Substitutions in a minibinder against a VOC domain-containing protein

The starting design is a helical minibinder of 88 residues that lays its third helix across strands and neighbouring loops of a VOC domain-containing protein, with support from its first helix. All structures and binding effects described here come from computation, and none has been measured.

Target sequence: MWGNTLRITASTVSLTVDDVAASKRFFTTHLGYVEQAAAEGFASLSRDDDAVDVVLLARGTEVLPADQRDRHAGGLILAFTTSGIEHEEKRLRAEGVEITMPLREEPWGERLFQIADPNGVIVQFVEWATPSGPEHA

Starting design: GALEEARRVLRRYIELLEEFMAQGPIEPELLETARQYARELEEATDALEEAIREGDEERAERVKQRILALLAEAFMVIFQIRKALKRQ

Predicted structure:
């Protein structure tokens, strides 16, 4: 009996950023994350829903292989599937958040927009379009 | 300073672990892992204090980096405990 017995019970993304305090403020102020702990060069953030837990680390951390310690977290997207993203885009814009990709709908029914935090971390909000109907317009 | 921040975060880590223990059972292996990180963080904090007291700036920086790495790993265990308790 072969089996993929891999069972994931939690997911955390650790992000190397140049300004940990700035990203911490961004995630807690605009994205509903709660600070669990923080120190210079470190922050641990979570939400009470399905969002991935976030750890923020300054450059140089021994958590990473030596050749990766002096790199800012780039080339990634934190994508959250949720509802009411038109309202969320308006709220985030009113709060002064940089909208890097305004709300749009793809031909396959995906609705999305993207924002950037002060360190350039890209966050994407995704909502699937509901079938046509007056209550969904 | 760094020493005071390290002590504060270690206290926070222990407080969170105690709060979770009060909420329900934690798998013994996961709990032991969390306690092991507390011991390692305590040892690293003591080493940081010693390096600062001796004026050894290179060692203090190495120990600070070790503390940050330990915190990252320790809080992943905290997140796992929190999620396990919510599924109960």
């Amino acid at each position: 009996m072969w089996g993929n017995t891999l069972r994931i019970t939690a997911s955390t993304v650790s992000l190397t950023v140049d300004d940990v305090a700035a990203s911490k403020r961004f995630f807690t102020t605009h994205l509903g994350y709660v600070e669990q702990a923080a120190a210079e060069g470190f922050a641990s953030l979570s939400r009470d829903d399905d969002a991935v837990d976030v750890v923020l680390l300054a450059r140089g951390t021994e958590v990473l292989p030596a050749d990766q310690r002096d790199r800012h977290a780039g080339g990634l997207i934190l994508a959250f599937t949720t509802s009411g993203i038109e309202h969320e885009e308006k709220r985030l814009r009113a709060e002064g958040v940089e909208i890097t990709m305004p709300l749009r709908e793809e031909p396959w029914g995906e609705r999305l927009f993207q924002i950037a935090d002060p360190n350039g971390v890209i966050v994407q909000f995704v909502e699937w379009a509901t079938p046509s109907g007056p209550e969904h317009a | 300073g760094a020493l005071e921040e390290a002590r504060r975060v270690l206290r926070r880590y222990i407080e969170l672990l105690e709060e979770f223990m009060a909420q329900g059972p934690i798998e013994p292996e996961l709990l032991e892992t969390a306690r092991q990180y507390a011991r390692e963080l305590e040892e690293a904090t003591d080493a940081l204090e010693e390096a600062i007291r001796e004026g050894d700036e290179e060692r203090a920086e190495r120990v600070k980096q070790r503390i940050l790495a330990l915190l990252a790993e320790a809080f992943m265990v905290i997140f796992q405990i929190r999620k396990a308790l919510k599924r109960q």

On helix 3, binder Leu71 and Phe75 rest against target Phe42, and binder Phe79 covers the strand surface around target Ser44 and Asp53. Early in this helix, Gln65 and Ala69 meet target Glu62, while near its end Arg82 and Lys86 form salt bridges with target Asp48. From helix 1, Glu5, Arg8 and Arg12 hydrogen-bond to the target backbone at Glu40, Ala38 and Gln36, respectively.

The first candidate has arginine in place of Gln65 on helix 3, and predicted affinity is essentially unchanged. Arginine keeps the contact with target Glu62 and adds a salt bridge, which may be worth little on a loop open to water. The starting design remains the parent sequence, the best so far, from which the next candidate is made.

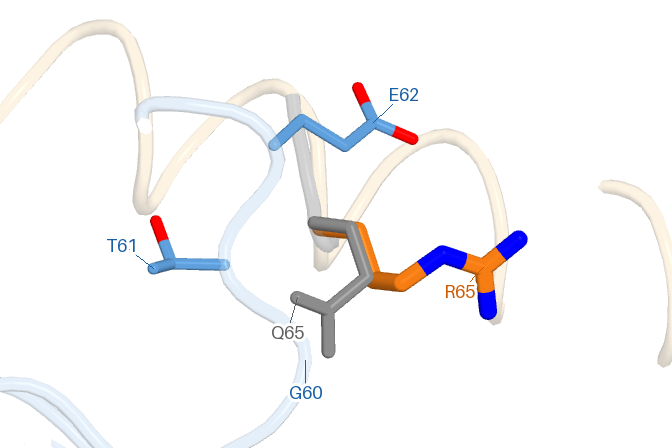
Arginine (new side chain, orange) in place of Gln65 (old side chain, gray), with target Gly60, Thr61 and Glu62 in blue. These views use one predicted model apiece and draw its polar contacts as dashes; a bond that most other predictions lack is treated as absent in the text.

With histidine in place of Leu68, phenylalanine in place of Ala69, tyrosine in place of Phe79 and valine in place of Arg82, all on helix 3, predicted affinity decreases sharply. No reliable bound structure emerges, so the new contacts are unknown. Valine cannot keep the salt bridge to target Asp48, and a ring at position 69 might crowd target Glu62, but the effects cannot be separated. None is kept.

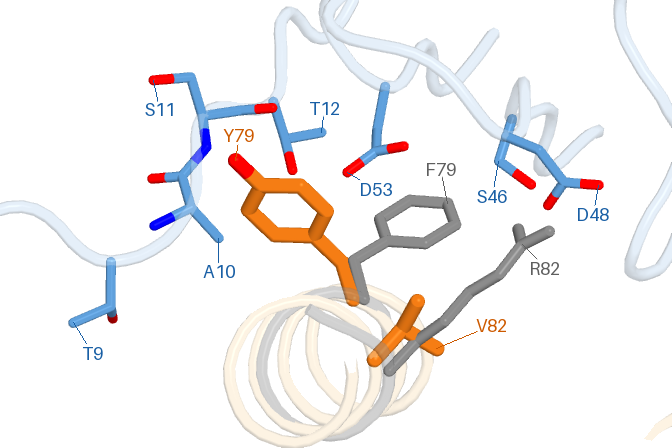
Tyrosine in place of Phe79 and valine in place of Arg82, overlaid on the earlier pose near target Thr12, Ser46, Asp48 and Asp53.

Arginine in place of Lys83, late in helix 3, is predicted to be helpful. The lysine lies against target Ala10, whereas arginine forms a salt bridge with target Asp53 and hydrogen-bonds to the target backbone at Asp49 and Ala51. Binder Phe79 also gains contact with target Val55. Since the charge is unchanged, the benefit probably comes from the guanidinium group, which reaches farther and can serve several acceptors at once. This candidate becomes the parent sequence.

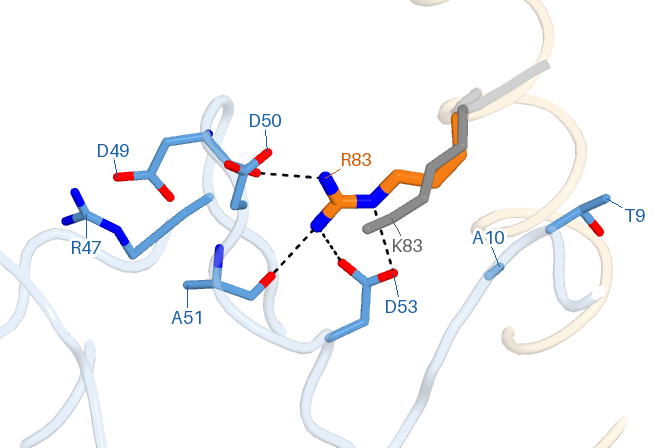
Arginine in place of Lys83, with target Ala10, Asp49, Ala51 and Asp53.

Tryptophan in place of Gln80 on helix 3 is expected to hurt and is not adopted. Glutamine only grazes target Thr9 and Ala10, while tryptophan presses against Thr9 and hydrogen-bonds to it. Binder Arg12 gains a hydrogen bond to target Gln36, but binder Phe79 loses target Val55, suggesting that the bulky ring disturbs the neighbouring fit.

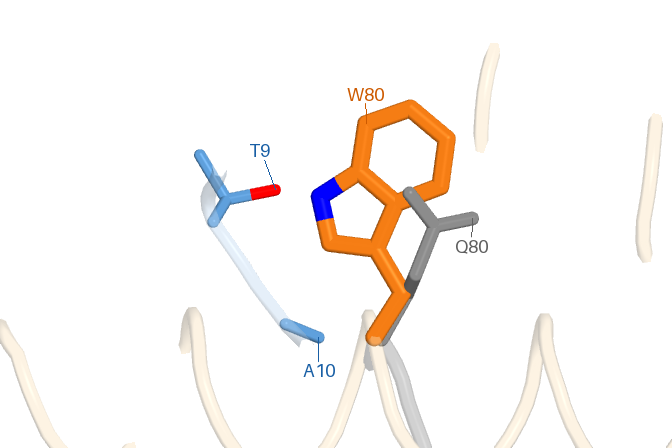
Tryptophan in place of Gln80, beside target Thr9 and Ala10.

The next candidate carries histidine in place of Glu5 and asparagine in place of Arg12 on helix 1, plus serine in place of Ala69 and isoleucine in place of Gln80 on helix 3. The set is predicted to be very harmful and is dropped. Its placement on the target is uncertain. In the parent sequence, Ala69 and Gln80 make only glancing contact, so disrupted backbone hydrogen bonds to target Glu40 and Gln36 are a plausible, unproven cause.

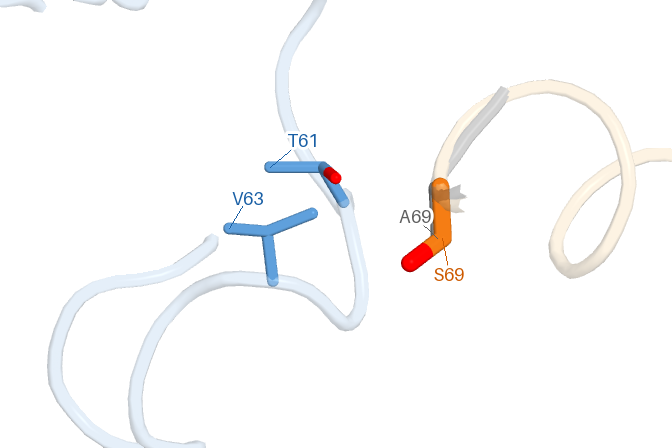
Serine in place of Ala69, overlaid on the earlier pose near target Thr61 and Val63.

On helix 3, tryptophan in place of Leu71, glutamate in place of Phe75, serine in place of Arg82 and asparagine in place of Arg83 together decrease predicted affinity greatly. The complex cannot be modelled with confidence. The set puts a charge where a ring lay against target Phe42 and removes the arginines paired with target Asp48 and Asp53, any of which could contribute. The parent sequence stands.

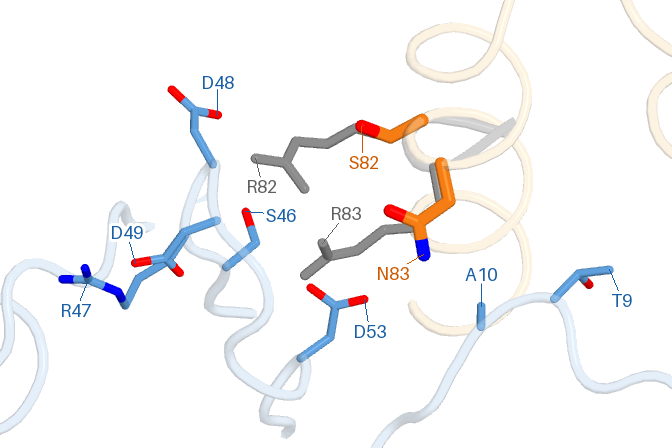
Asparagine in place of Arg83 and serine in place of Arg82, overlaid on the earlier pose near target Arg47, Asp48, Asp49 and Asp53.

Another helix 3 candidate, with glutamate in place of Ala69, alanine in place of Leu71, valine in place of Phe75 and histidine in place of Phe79, is expected to hurt badly. Glu69 hydrogen-bonds to the backbone of target Glu62 but brings like charges together. Ala71 and Val75 still touch target Phe42, though valine no longer reaches target Gln36 or Ala37. His79 trades broad packing for hydrogen bonds to target Ser44 and Asp53. Repulsion and reduced nonpolar cover may outweigh the new bonds, and the set is discarded.

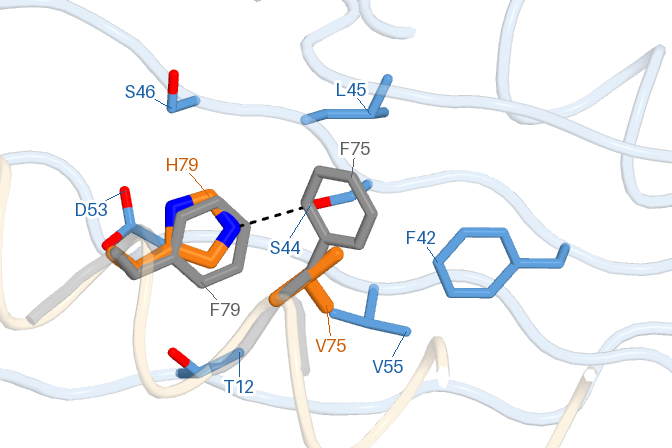
Histidine in place of Phe79 and valine in place of Phe75, with target Phe42, Ser44 and Asp53.

Arginine in place of Gln65 returns, now alongside Arg83, and is predicted to be harmless but of no benefit. Either side chain merely brushes the target loop at Gly60 and Glu62, and no salt bridge forms this time. The parent sequence keeps glutamine.

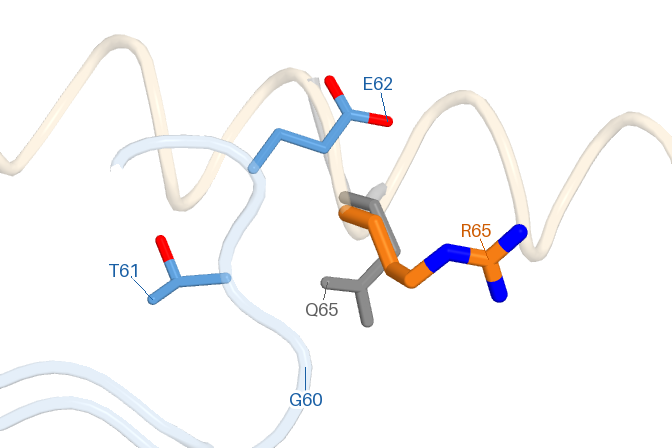
Arginine in place of Gln65, near target Gly60, Thr61 and Glu62.

With tyrosine in place of Phe75, in the middle of helix 3, predicted affinity decreases. The ring still lies on target Ala37, Phe42 and Ser44 but loses target Gln36. The added hydroxyl finds no hydrogen-bond partner on the target, so burying it is probably costly. Phenylalanine stays.

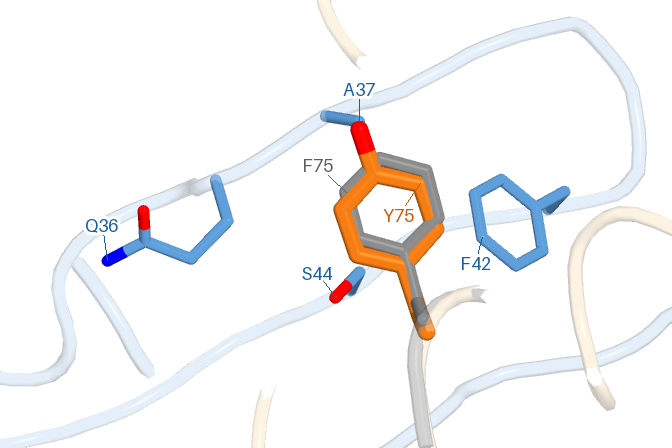
Tyrosine in place of Phe75, among target Gln36, Ala37, Phe42 and Ser44.

Tyrosine in place of Leu71 and leucine in place of Phe79, a turn to either side of Phe75, are together expected to help. Tyr71 keeps target Phe42 and extends to target Ala39, while Leu79 retains only target Asp53 from phenylalanine's broad footprint. Binder Arg83 gains a backbone hydrogen bond to target Arg47. On helix 1, Glu5 escapes the like charge of target Glu40, and Arg8 loses its bond to target Ala38. Wider cover at 71 or more room for Arg83 could explain the gain, and both substitutions enter the parent sequence.

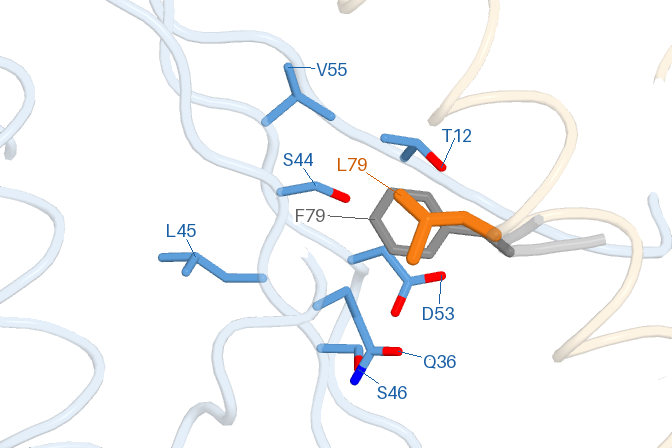
Leucine in place of Phe79, with target Thr12, Ser44, Ser46, Asp53 and Val55.

Lysine in place of Glu5 on helix 1, combined with arginine in place of Leu79 on helix 3, is predicted to be severely harmful. The old residues touch target Ala39 and Glu40, and target Asp53, respectively, but the candidate has no dependable binding geometry to compare. Adding positive charge near target acids is apparently not enough, and neither substitution is retained.

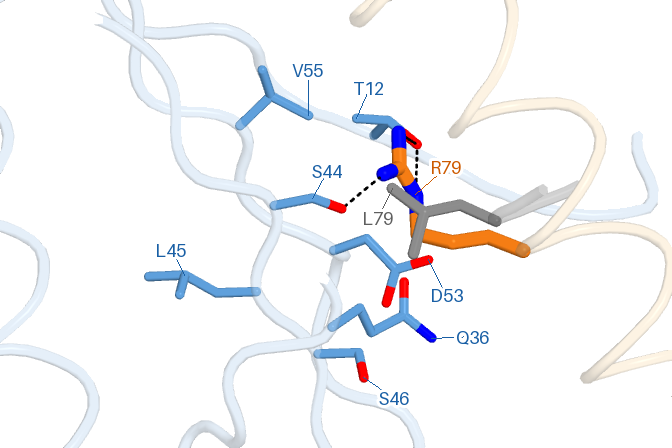
Arginine in place of Leu79, with target Thr12, Ser44, Ser46 and Asp53.

When helix 3 carries asparagine in place of Tyr71 and lysine in place of Glu73, predicted affinity decreases. Asn71 touches target Phe42 but falls short of target Ala39, and binder Met76 loses target Thr12. Lysine rests on target Val63 just as glutamate does, so the missing ring is the likelier cause. The parent sequence is unchanged.

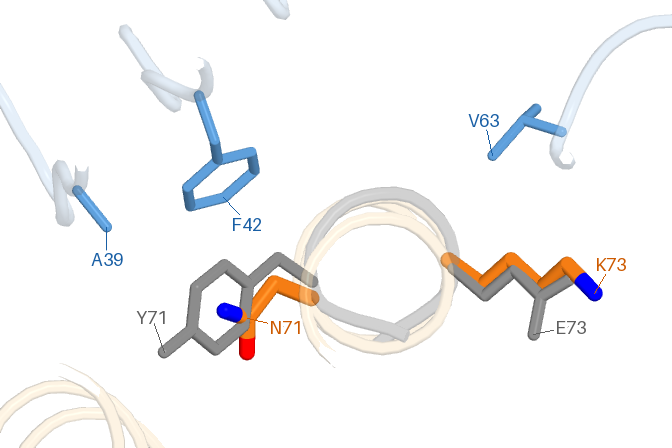
Asparagine in place of Tyr71 and lysine in place of Glu73, with target Ala39, Phe42 and Val63.

Glutamine in place of Leu16 on helix 1 and asparagine in place of Arg83 on helix 3 are jointly predicted to be harmful and are set aside. Gln16 exchanges packing on target Gln36 for hydrogen bonds. Asn83 reduces the salt bridge with target Asp53 to a hydrogen bond and misses the target backbone at Arg47, Asp49 and Ala51. Binder Lys86 also loses its backbone bond to target Asp48. A looser hold on this loop may account for the result.

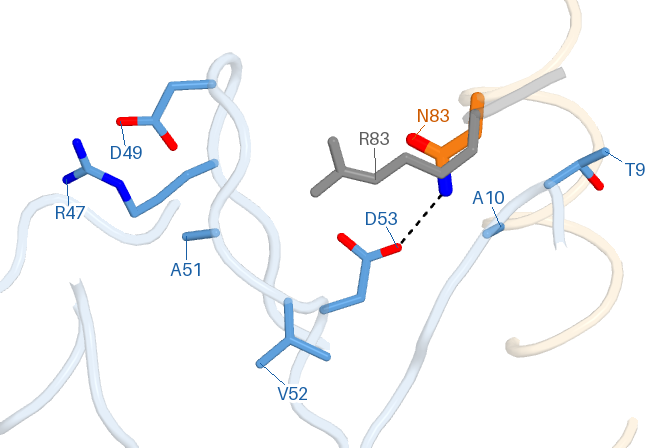
Asparagine in place of Arg83, with target Ala10, Arg47, Asp49, Ala51 and Asp53.

Tyrosine in place of Met76 on helix 3 leaves predicted affinity about level. Both side chains sit on target Thr12, and binder Arg8 regains its backbone bond to target Ala38 without evident benefit. The position seems to tolerate a ring, but methionine is kept.

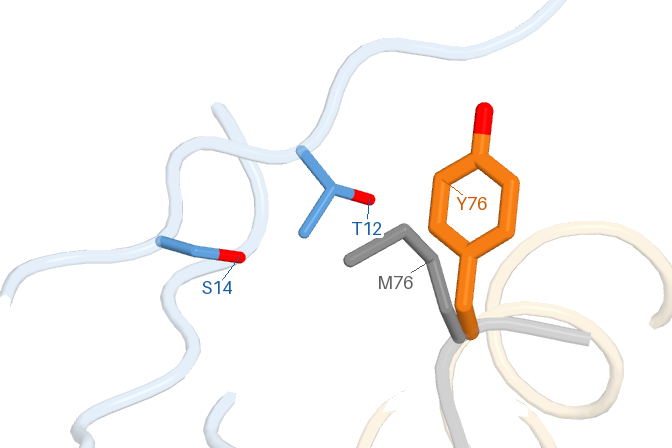
Tyrosine in place of Met76, beside target Thr12 and Ser14.

A candidate with aspartate in place of Glu5 and tyrosine in place of Phe20 on helix 1, plus arginine in place of Gln65 and lysine in place of Glu73 on helix 3, increases predicted affinity and becomes the parent sequence. Asp5 keeps the backbone bond to target Glu40 while no longer lying against that acidic residue. Tyr20 hydrogen-bonds to target Gln36, where phenylalanine had no lasting contact. Arg65 forms a salt bridge with target Glu62, Lys73 stays on target Val63, and binder Arg8 recovers its bond to target Ala38. Arg65 was neutral alone and Lys73 adds no contact, which hints at helix 1, but no substitution can be credited individually.

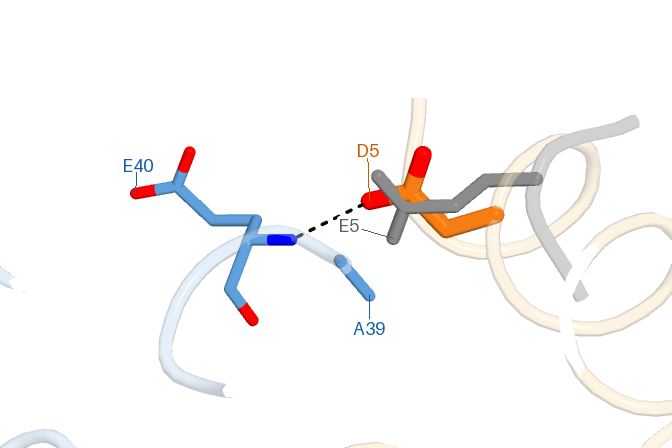
Aspartate in place of Glu5, next to target Ala39 and Glu40.

Glycine in place of Glu29 on helix 2 is predicted to be harmless. Neither residue steadily touches the target, which probably explains the lack of effect, and the substitution is not carried forward.

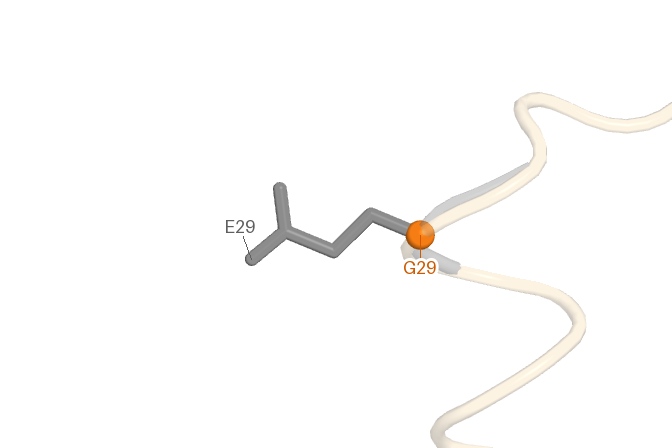
Glycine in place of Glu29, with no target residue near enough to show.

With glycine in place of Ala74, predicted affinity hardly moves. Although on helix 3, this position makes no sustained target contact before or after. Binder Lys86 loses its backbone bond to target Asp48 at no apparent cost. Alanine remains.

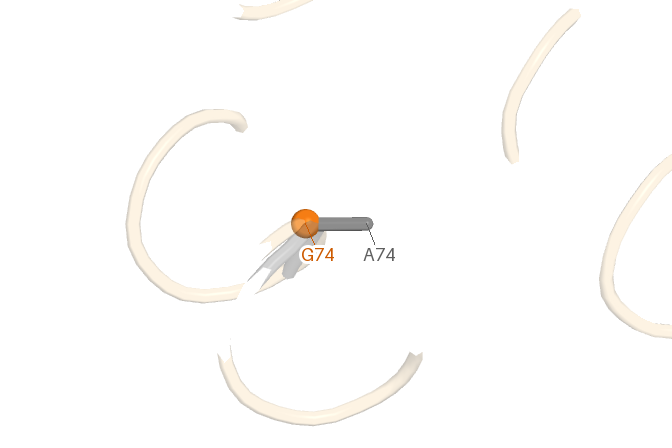
Glycine in place of Ala74, with no target residue within drawing range.

Arginine in place of Tyr71 on helix 3 is expected to hurt greatly and is rejected. Arginine still touches target Phe42 but gives up target Ala39. Binder Asp5 also loses its bond to target Glu40, and binder Leu68 its contact with target Gly41. The flat, uncharged ring may therefore help seat both helices on this turn of the target.

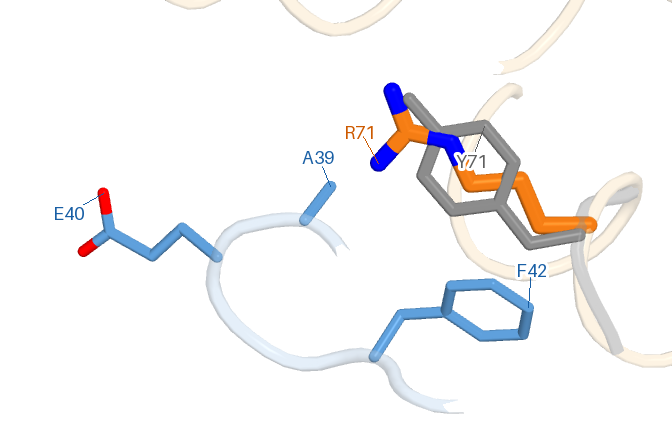
Arginine in place of Tyr71, with target Ala39, Glu40 and Phe42.

The best design overall differs from the start by Asp5, Tyr20, Arg65, Tyr71, Lys73, Leu79 and Arg83. Its predicted affinity is far higher, and its interface is modelled with confidence.

Final design: GALEDARRVLRRYIELLEEYMAQGPIEPELLETARQYARELEEATDALEEAIREGDEERAERVKRRILALYAKAFMVILQIRRALKRQ

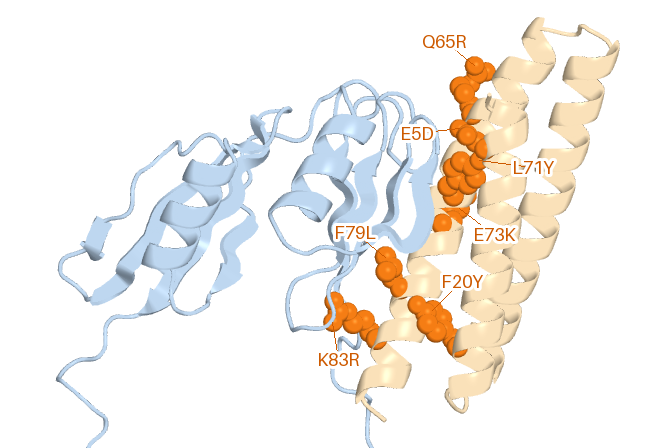
The whole final complex, with the target pale blue, the binder pale orange and side chains that differ from the start as orange spheres.

The predictions favor a binder with uncharged rings around target Phe42: phenylalanine at 75, and tyrosine at 71 reaching toward target Ala39, the latter introduced together with leucine at 79. They favor arginine at 83, the clearest individual gain, to join target Asp53 with the backbone of the adjacent loop, while binder Arg82 pairs with target Asp48. Helix 1 contributes polar side chains at 5, 8, 12 and 20 that hydrogen-bond along the target from Gln36 to Glu40. Binder positions 29, 65, 74 and 76 appear tolerant of the individual substitutions tried. The predictions disfavor arginine at 71, tyrosine at 75 and tryptophan at 80, along with combinations that shorten Arg82 or Arg83 or put charged or strongly polar side chains at 71, 75 or 79.